# Nanobody replacements against an ABM domain-containing protein

The target is an ABM domain-containing protein from Rhodobacterales.

Target sequence: MSVLERVRFKTIPGTNEAAFLKAAEATSIWAKQQPGFMYRTLVKDGDHWEDLVYWNNEANAKAAGEAFVRAPENAELGAMIAPDTVVMSHLPQMHEAYAKGY

Starting nanobody, numbered sequentially along the chain: QVQLQESGGGLVQAGGSLRLSCAASGSISIDNAMGWYRQAPGKQRELLASIDRDGRTKYADSVKDRFTISRDNAKNTVYLQINSLKPEDTAVYYCNSFEIDSGGRFYNYWGQGTQVTVSS

Folding the sequences together gives this model.
Amino acid sequence: MSVLERVRFKTIPGTNEAAFLKAAEATSIWAKQQPGFMYRTLVKDGDHWEDLVYWNNEANAKAAGEAFVRAPENAELGAMIAPDTVVMSHLPQMHEAYAKGY
Amino acid sequence: QVQLQESGGGLVQAGGSLRLSCAASGSISIDNAMGWYRQAPGKQRELLASIDRDGRTKYADSVKDRFTISRDNAKNTVYLQINSLKPEDTAVYYCNSFEIDSGGRFYNYWGQGTQVTVSS
Repeated sequence: MSVLERVRFKTIPGTNEAAFLKAAEATSIWAKQQPGFMYRTLVKDGDHWEDLVYWNNEANAKAAGEAFVRAPENAELGAMIAPDTVVMSHLPQMHEAYAKGY
Repeated sequence: QVQLQESGGGLVQAGGSLRLSCAASGSISIDNAMGWYRQAPGKQRELLASIDRDGRTKYADSVKDRFTISRDNAKNTVYLQINSLKPEDTAVYYCNSFEIDSGGRFYNYWGQGTQVTVSS
């Protein structure tokens, strides 16, 4: 069953938004190579970010999470995250719908 | 109690070299990627280089011809060799690692920094 990996967090105070988004792009390049990667979107909610990643199953999502901290491609994004602000969930995907052409 | 400790900074003439060290101790996993960063006054902290346990590296374009990251797993230490130094390399240099535990809790480890000052 596909899962949504939902990570909500703030960046370290003073983090430049363009630099943060560039660091996030590097993590997307890495994530596309991980087993089970389906889709990622990064959205902003006030002073928080939500990183929303769909994986084809929970085992692959968790394996990618373990590999994430070991990969040099992810170092810059990881360094920008304010640690006490992080909330992470893996939520079963119970329904999906796409516009025509997706 | 110290988890990441930088050393090797100092005052150096332009064109010179320094070798910075980052010693990891305590609860920091040596399997995680380690990164070197710098921050000059009035500038944002920038990634210079990162390395994994197996020696795979990534460099910022601005430094890849002059800086070399390496690691000694027996000493739990990561190094940054910084060559052909310029006055614009003057900054505090930091090492960093981060971790996400099985419960999703995030840990971000920074050292205290080591000052590099490059005189013209």

All structures and binding outcomes here are computed predictions, not measurements.

## Trial 1: Lys58 to Leu

The binder's Lys58, in CDR2, only grazes target Ala26, Pro72 and Glu73. Is predicted binding stronger or weaker with Lys58 to Leu?

Stronger, and the variant becomes the incumbent. Leu58 rests against target Pro72 and Glu73, and binder Gln44 gains a hydrogen bond to the backbone of target Asn16. A nonpolar side chain probably suits the proline ring better than lysine does.

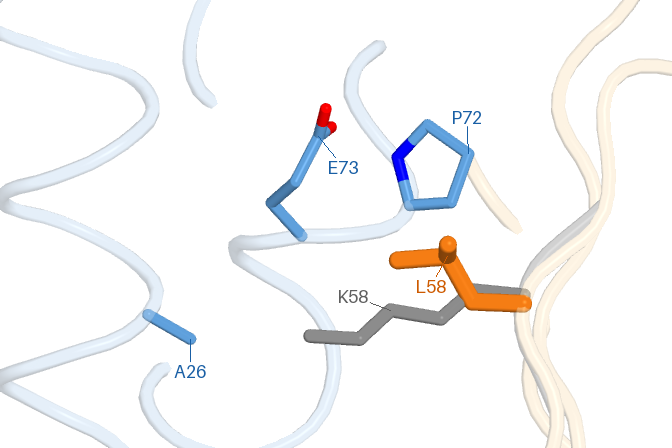
Lys58 to Leu, with the old side chain gray, the new one orange, and target Ala26, Pro72 and Glu73 blue. Only one of the repeated predictions is pictured each time, with dashes for its possible hydrogen bonds; some don't hold up in repeat predictions, and the text doesn't count them.

## Trial 2: Asn32 to Val, Phe98 to Tyr

Asn32 in CDR1 touches target Val69, while Phe98 in CDR3 sits among target Phe68, Val69, Asn74 and Gly78. Do Asn32 to Val and Phe98 to Tyr help or hurt predicted binding?

They hurt badly, and the incumbent stays. Both keep their contacts, and Tyr98 adds hydrogen bonds to the target backbone at Phe68 and Asn74, but binder Asn108 loses its bond to target Gly78. Added hydrogen bonds do not guarantee a gain.

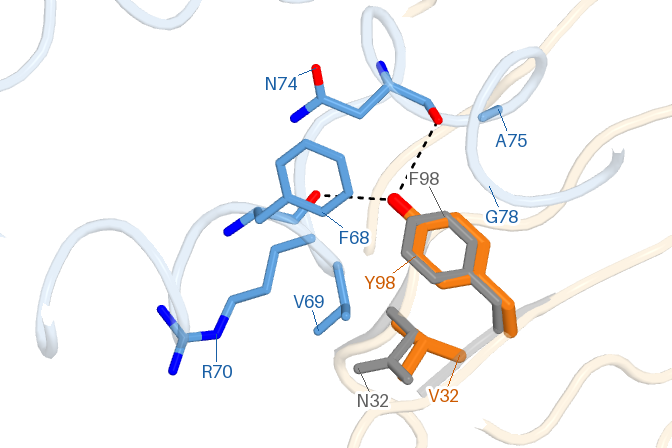
Phe98 to Tyr and Asn32 to Val, near target Phe68, Val69, Asn74 and Gly78.

## Trial 3: Ser50 to Trp, Arg56 to Phe

In CDR2, Ser50 and Arg56 both touch target Pro72. The serine hydrogen-bonds to its backbone, and the arginine forms a salt bridge with target Glu73. Do Ser50 to Trp and Arg56 to Phe raise predicted affinity?

No, it falls sharply, and neither is kept. The binder cannot be placed reliably. Added bulk and lost polar partners are both plausible causes.

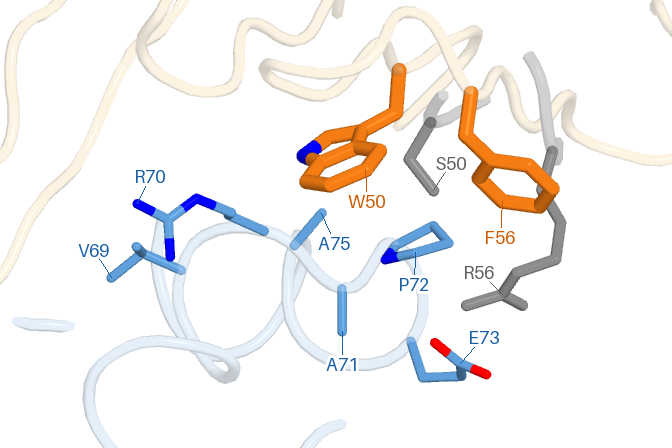
Ser50 to Trp and Arg56 to Phe, near target Pro72 and Glu73.

## Trial 4: Leu58 to Phe, Asn96 to Val

Binder Leu58 meets target Pro72 and Glu73, and Asn96 in CDR3 meets target Ala79. With Leu58 to Phe and Asn96 to Val, does the binder retain less predicted affinity than the incumbent?

Yes, far less, so both are dropped. No dependable structure emerges to show which replacement is responsible.

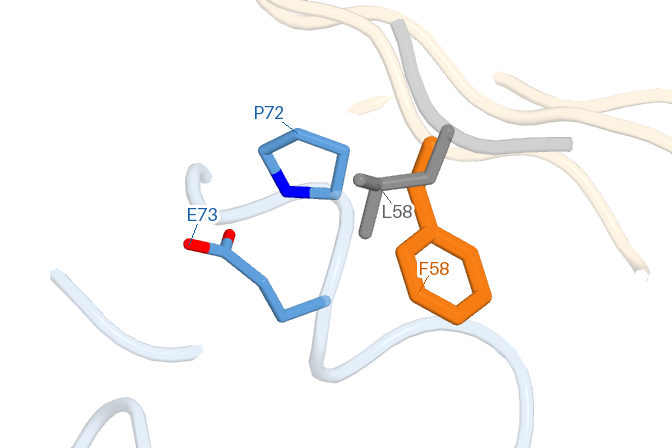
Leu58 to Phe, beside target Pro72 and Glu73.

## Trial 5: Arg56 to Val, Phe106 to Thr

Binder Arg56 pairs with target Glu73, and Phe106 in CDR3 covers target Gly78, Ile81, Pro83 and Val86. Could Arg56 to Val and Phe106 to Thr cost the binder some grip?

Yes, the modelled grip loosens greatly, and the incumbent stands. The new contacts are uncertain, but valine cannot form a salt bridge, and threonine is probably too small for that nonpolar patch.

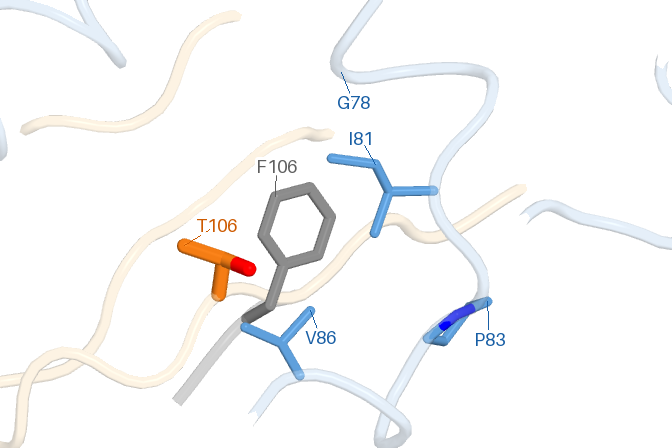
Phe106 to Thr, with target Gly78, Ile81, Pro83 and Val86.

## Trial 6: Phe98 to His

Binder Phe98 lies against target Phe68, Val69, Asn74 and Gly78. What does Phe98 to His do to complex formation?

It is predicted to be disfavored, so phenylalanine stays. His98 touches target Ala75 instead of Asn74, and binder Asn96 leaves target Ala79. The smaller, more polar ring seems a poorer match for this largely hydrophobic site.

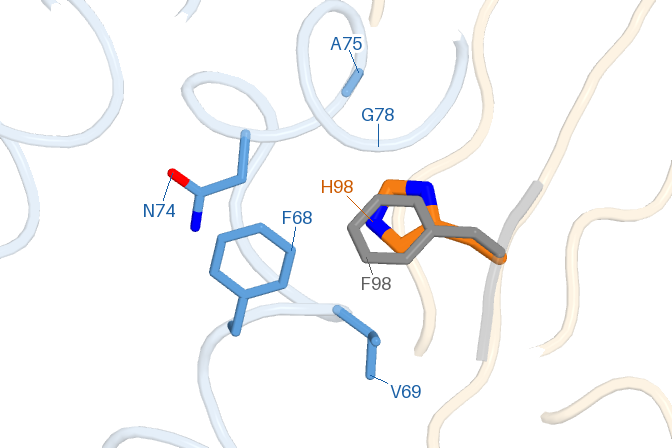
Phe98 to His, among target Phe68, Val69, Asn74, Ala75 and Gly78.

## Trial 7: Ser50 to Asp

Binder Ser50 hydrogen-bonds to the backbone of target Pro72. Does Ser50 to Asp make predicted binding stronger or weaker?

Much weaker, so serine stays. The binder's placement is unresolved. Aspartate is larger and, when charged, cannot donate a hydrogen bond to a backbone carbonyl, which may explain the loss.

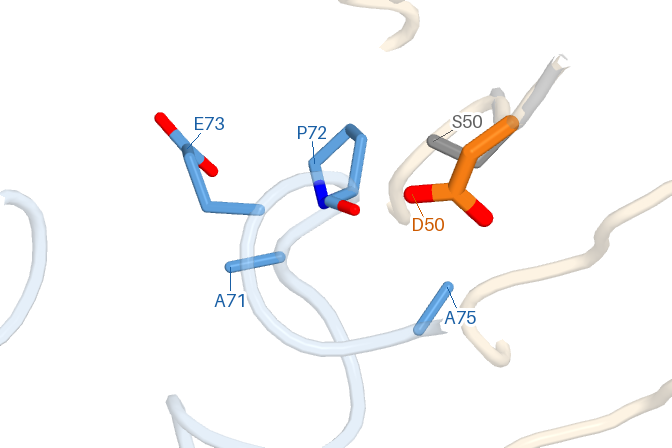
Ser50 to Asp, laid onto the earlier design's pose, near target Ala71, Pro72, Glu73 and Ala75.

## Trial 8: Ser50 to Gly, Tyr107 to Trp

Binder Ser50 bonds to target Pro72, whereas Tyr107 in CDR3 has no lasting target contact. Do Ser50 to Gly and Tyr107 to Trp help or hurt?

They greatly hurt predicted binding and are discarded. Gly50 loses the hydrogen bond and scarcely reaches the proline. Binder Arg53 meets the like-charged target Arg70, and binder Asn96 leaves target Ala79. Any of these changes could contribute.

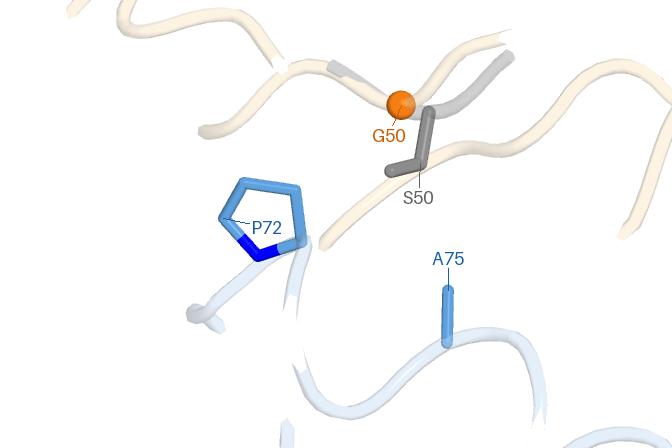
Ser50 to Gly, near target Pro72 and Ala75.

## Trial 9: Ser29 to Asn, Phe106 to Tyr

Ser29 in CDR1 makes no consistent target contact, while binder Phe106 covers target Gly78, Ile81, Pro83 and Val86. Do Ser29 to Asn and Phe106 to Tyr bring a gain in affinity?

Yes, predicted affinity improves, and both enter the incumbent. Tyr106 keeps the ring's contacts and adds a hydrogen bond to the backbone of target Gly78. Asn29 stays unengaged, and binder Gln44 loses its bond to target Asn16. The tyrosine's new bond may help, but neither replacement is tested alone.

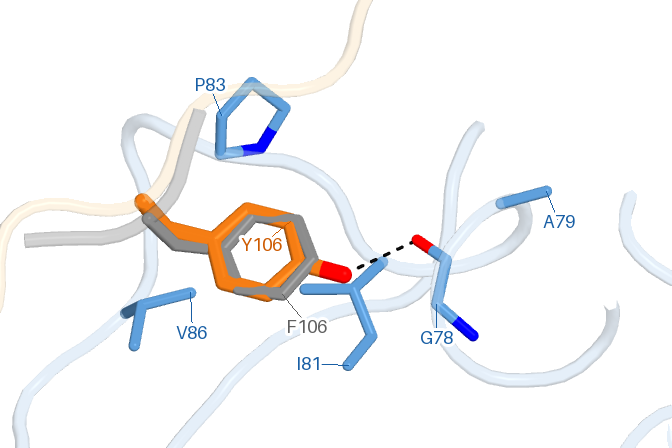
Phe106 to Tyr, with target Gly78, Ile81, Pro83 and Val86.

## Trial 10: Arg56 to Asn

Binder Arg56 leans on target Pro72 and pairs with target Glu73. Does Arg56 to Asn leave less predicted affinity than the incumbent has?

Yes, much less, so arginine stays. No reliable arrangement is found. Short, neutral asparagine cannot make the salt bridge, and probably lacks arginine's reach across the proline.

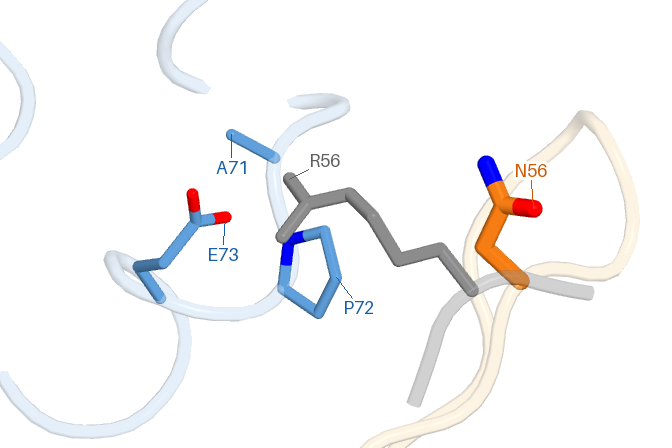
Arg56 to Asn, near target Ala71, Pro72 and Glu73.

## Trial 11: Asp52 to Trp, Leu58 to Arg

In CDR2, Asp52 touches target Pro72, and Leu58 touches target Pro72 and Glu73. Could Asp52 to Trp and Leu58 to Arg loosen the grip?

Yes, the predicted loss is large, and neither is retained. The structure is uncertain. Tryptophan may crowd the proline, and arginine restores a charge where leucine outperforms lysine.

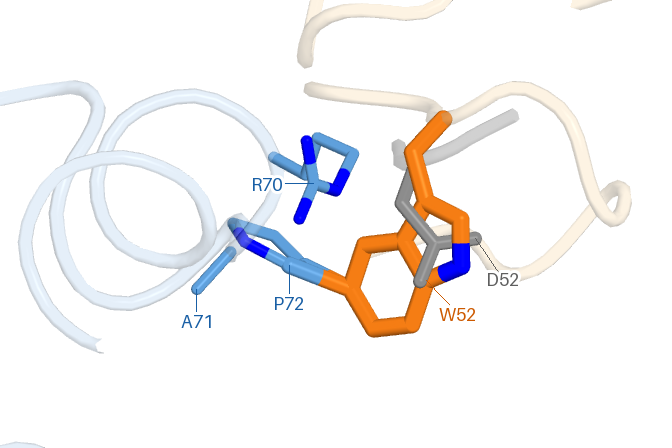
Asp52 to Trp, beside target Arg70, Ala71 and Pro72.

## Trial 12: Tyr106 to Leu

Binder Tyr106 bonds to target Gly78 and also covers target Ile81, Pro83 and Val86. How does Tyr106 to Leu affect complex formation?

It is predicted to be less favorable, so tyrosine stays. Leu106 reaches only target Ile81, and binder Asn108 loses its hydrogen bonds to target Ala79 and Ile81. An aromatic ring apparently spans this patch better and may steady the loop.

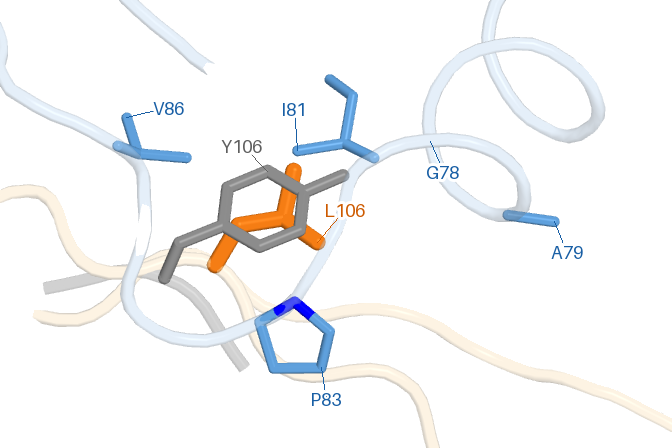
Tyr106 to Leu, with target Gly78, Ile81, Pro83 and Val86.

## Trial 13: Ser50 to Leu, Tyr107 to Asp

Binder Ser50 bonds to target Pro72, and binder Tyr107 now brushes target Pro83. Is predicted binding stronger or weaker with Ser50 to Leu and Tyr107 to Asp?

Weaker, and the incumbent holds. Leu50 touches target Pro72 and Ala75 without a hydrogen bond, Asp107 finds no stable partner, and binder Asn108 loses its bond to target Ile81. Nonpolar contact may not compensate for serine's hydroxyl, though either replacement could be responsible.

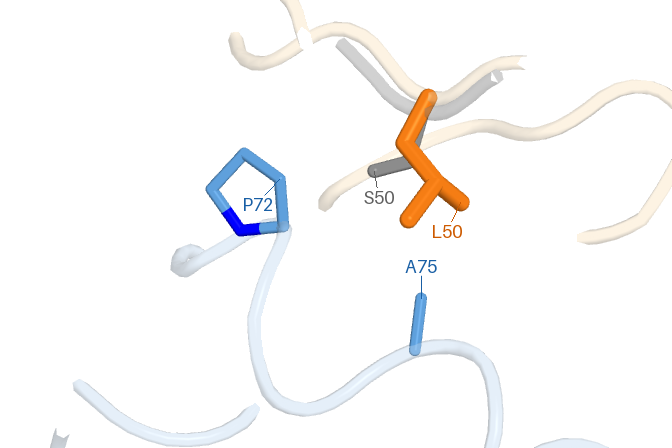
Ser50 to Leu, near target Pro72 and Ala75.

## Trial 14: Glu99 to Ile

Glu99 in CDR3 only skims target Val69. Does Glu99 to Ile help or hurt predicted binding?

It hurts severely and is rejected. Ile99 is just as peripheral, while binder Phe98 gains contact with target Ala75 and binder Asn96 leaves target Ala79. These small shifts hardly explain the loss, so loop shape or charge may matter.

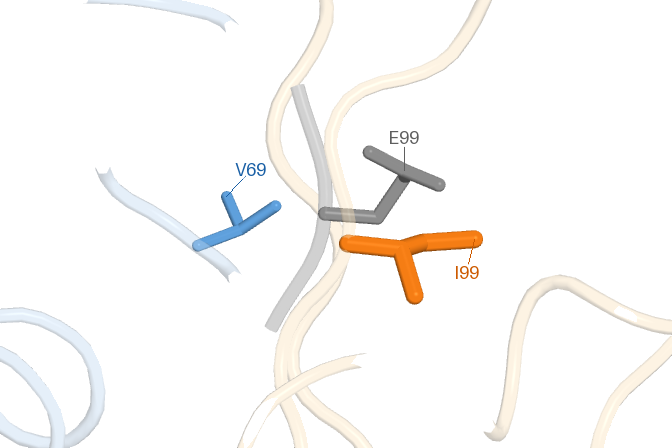
Glu99 to Ile, near target Val69.

## Trial 15: Ala33 to Leu

Ala33 in CDR1 shares a backbone-to-backbone hydrogen bond with target Val69. Does Ala33 to Leu increase affinity?

No, predicted affinity is about unchanged, and alanine stays. Leu33 trades that bond for contacts with target Val69, Asn74 and Ala75. Among other shifts, binder Arg56 loses its salt bridge to target Glu73. Gains and losses seem to cancel.

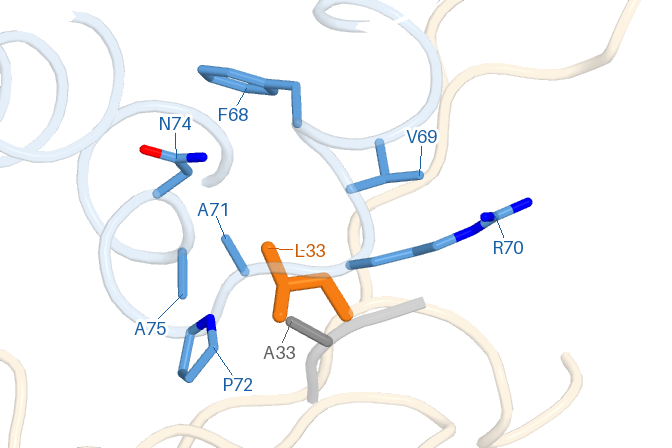
Ala33 to Leu, among target Val69, Asn74 and Ala75.

## Trial 16: Glu99 to Asp

Binder Glu99 has only glancing contact with target Val69. With Glu99 to Asp, does the binder retain less predicted affinity than the incumbent?

No, it holds more, and Asp99 is carried forward. The contacts are unchanged and do not explain the gain. Given the isoleucine result, a short acidic side chain may suit the loop's bound shape.

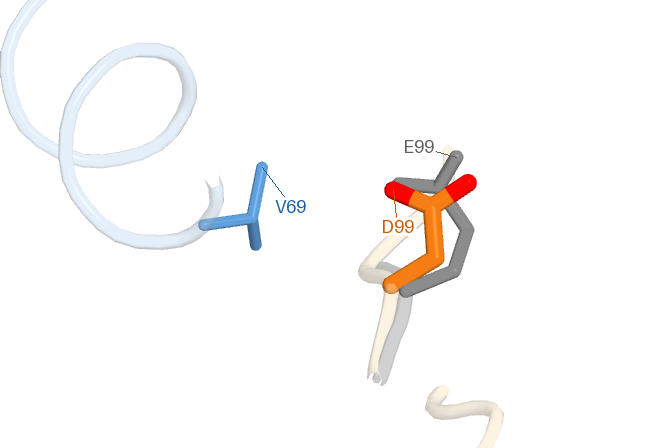
Glu99 to Asp, near target Val69.

## Trial 17: Arg53 to Ala

Arg53 in CDR2 has no regular partner on the target. Could Arg53 to Ala cost some grip?

No, the modelled grip is about the same, and the incumbent stays. Ala53 is also unengaged, suggesting that this side chain contributes little.

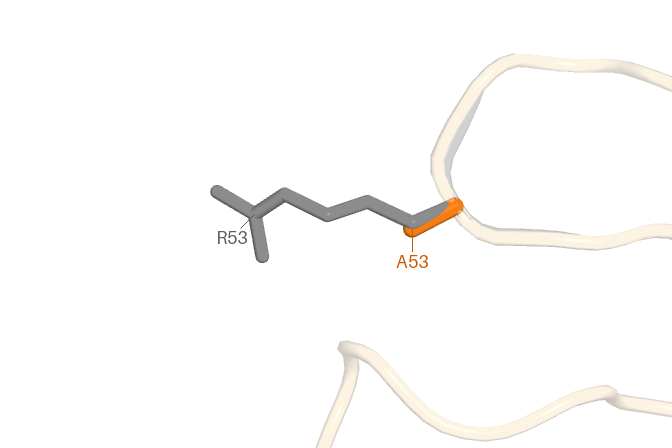
Arg53 to Ala, with no target residue close enough to draw.

## Trial 18: Asn108 to Gln

Asn108 in CDR3 hydrogen-bonds to the target backbone at Gly78, Ala79 and Ile81, and also touches target Pro83. What does Asn108 to Gln mean for complex formation?

It is predicted to be disfavored, so asparagine stays. Gln108 keeps the same partners, but binder Asn96 leaves target Ala79. Fitting the longer side chain may displace its neighbors.

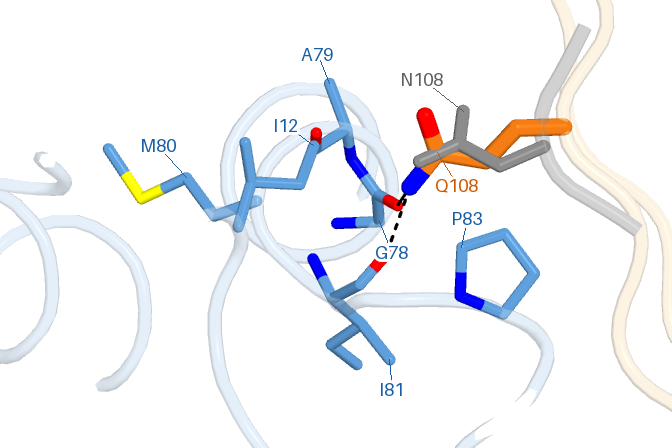
Asn108 to Gln, with target Gly78, Ala79, Ile81 and Pro83.

## The best design

The last incumbent, from trial 16, carries Ser29 to Asn, Lys58 to Leu, Glu99 to Asp and Phe106 to Tyr. It is predicted to bind far better than the starting nanobody, with a confidently modelled interface.

Final sequence: QVQLQESGGGLVQAGGSLRLSCAASGSINIDNAMGWYRQAPGKQRELLASIDRDGRTLYADSVKDRFTISRDNAKNTVYLQINSLKPEDTAVYYCNSFDIDSGGRYYNYWGQGTQVTVSS

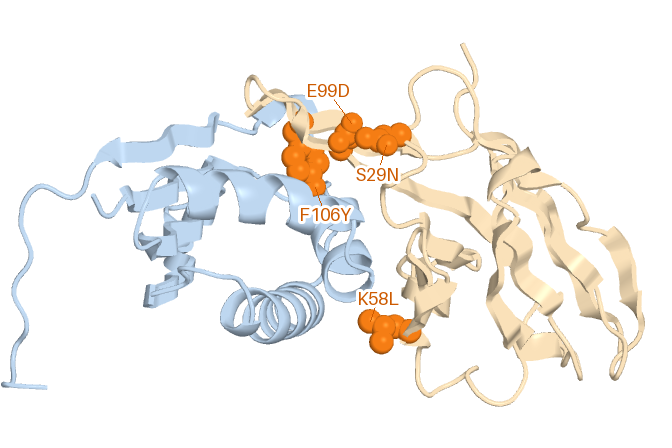
The whole final complex, with the target pale blue, the binder pale orange and the changed side chains as orange spheres.

## What this target wants

Around target Pro72 and Glu73, the predictions favor a small hydrogen-bond donor at binder position 50 (Ser), a long positive side chain at 56 (Arg) and an aliphatic one at 58 (Leu).

On the nonpolar patches, they favor aromatic rings: binder Phe98 against target Phe68 and Val69, and binder Tyr106 across target Ile81, Pro83 and Val86. Asparagine at binder position 108 suits the target backbone better than glutamine, and aspartate is preferred at 99 despite minimal contact. Framework residues Tyr37, Leu47 and Trp110 also meet the target but are untested.

The predictions argue against giving up the binder's Ser50 or Arg56, making position 98 more polar, removing the ring at 106, or putting isoleucine at 99.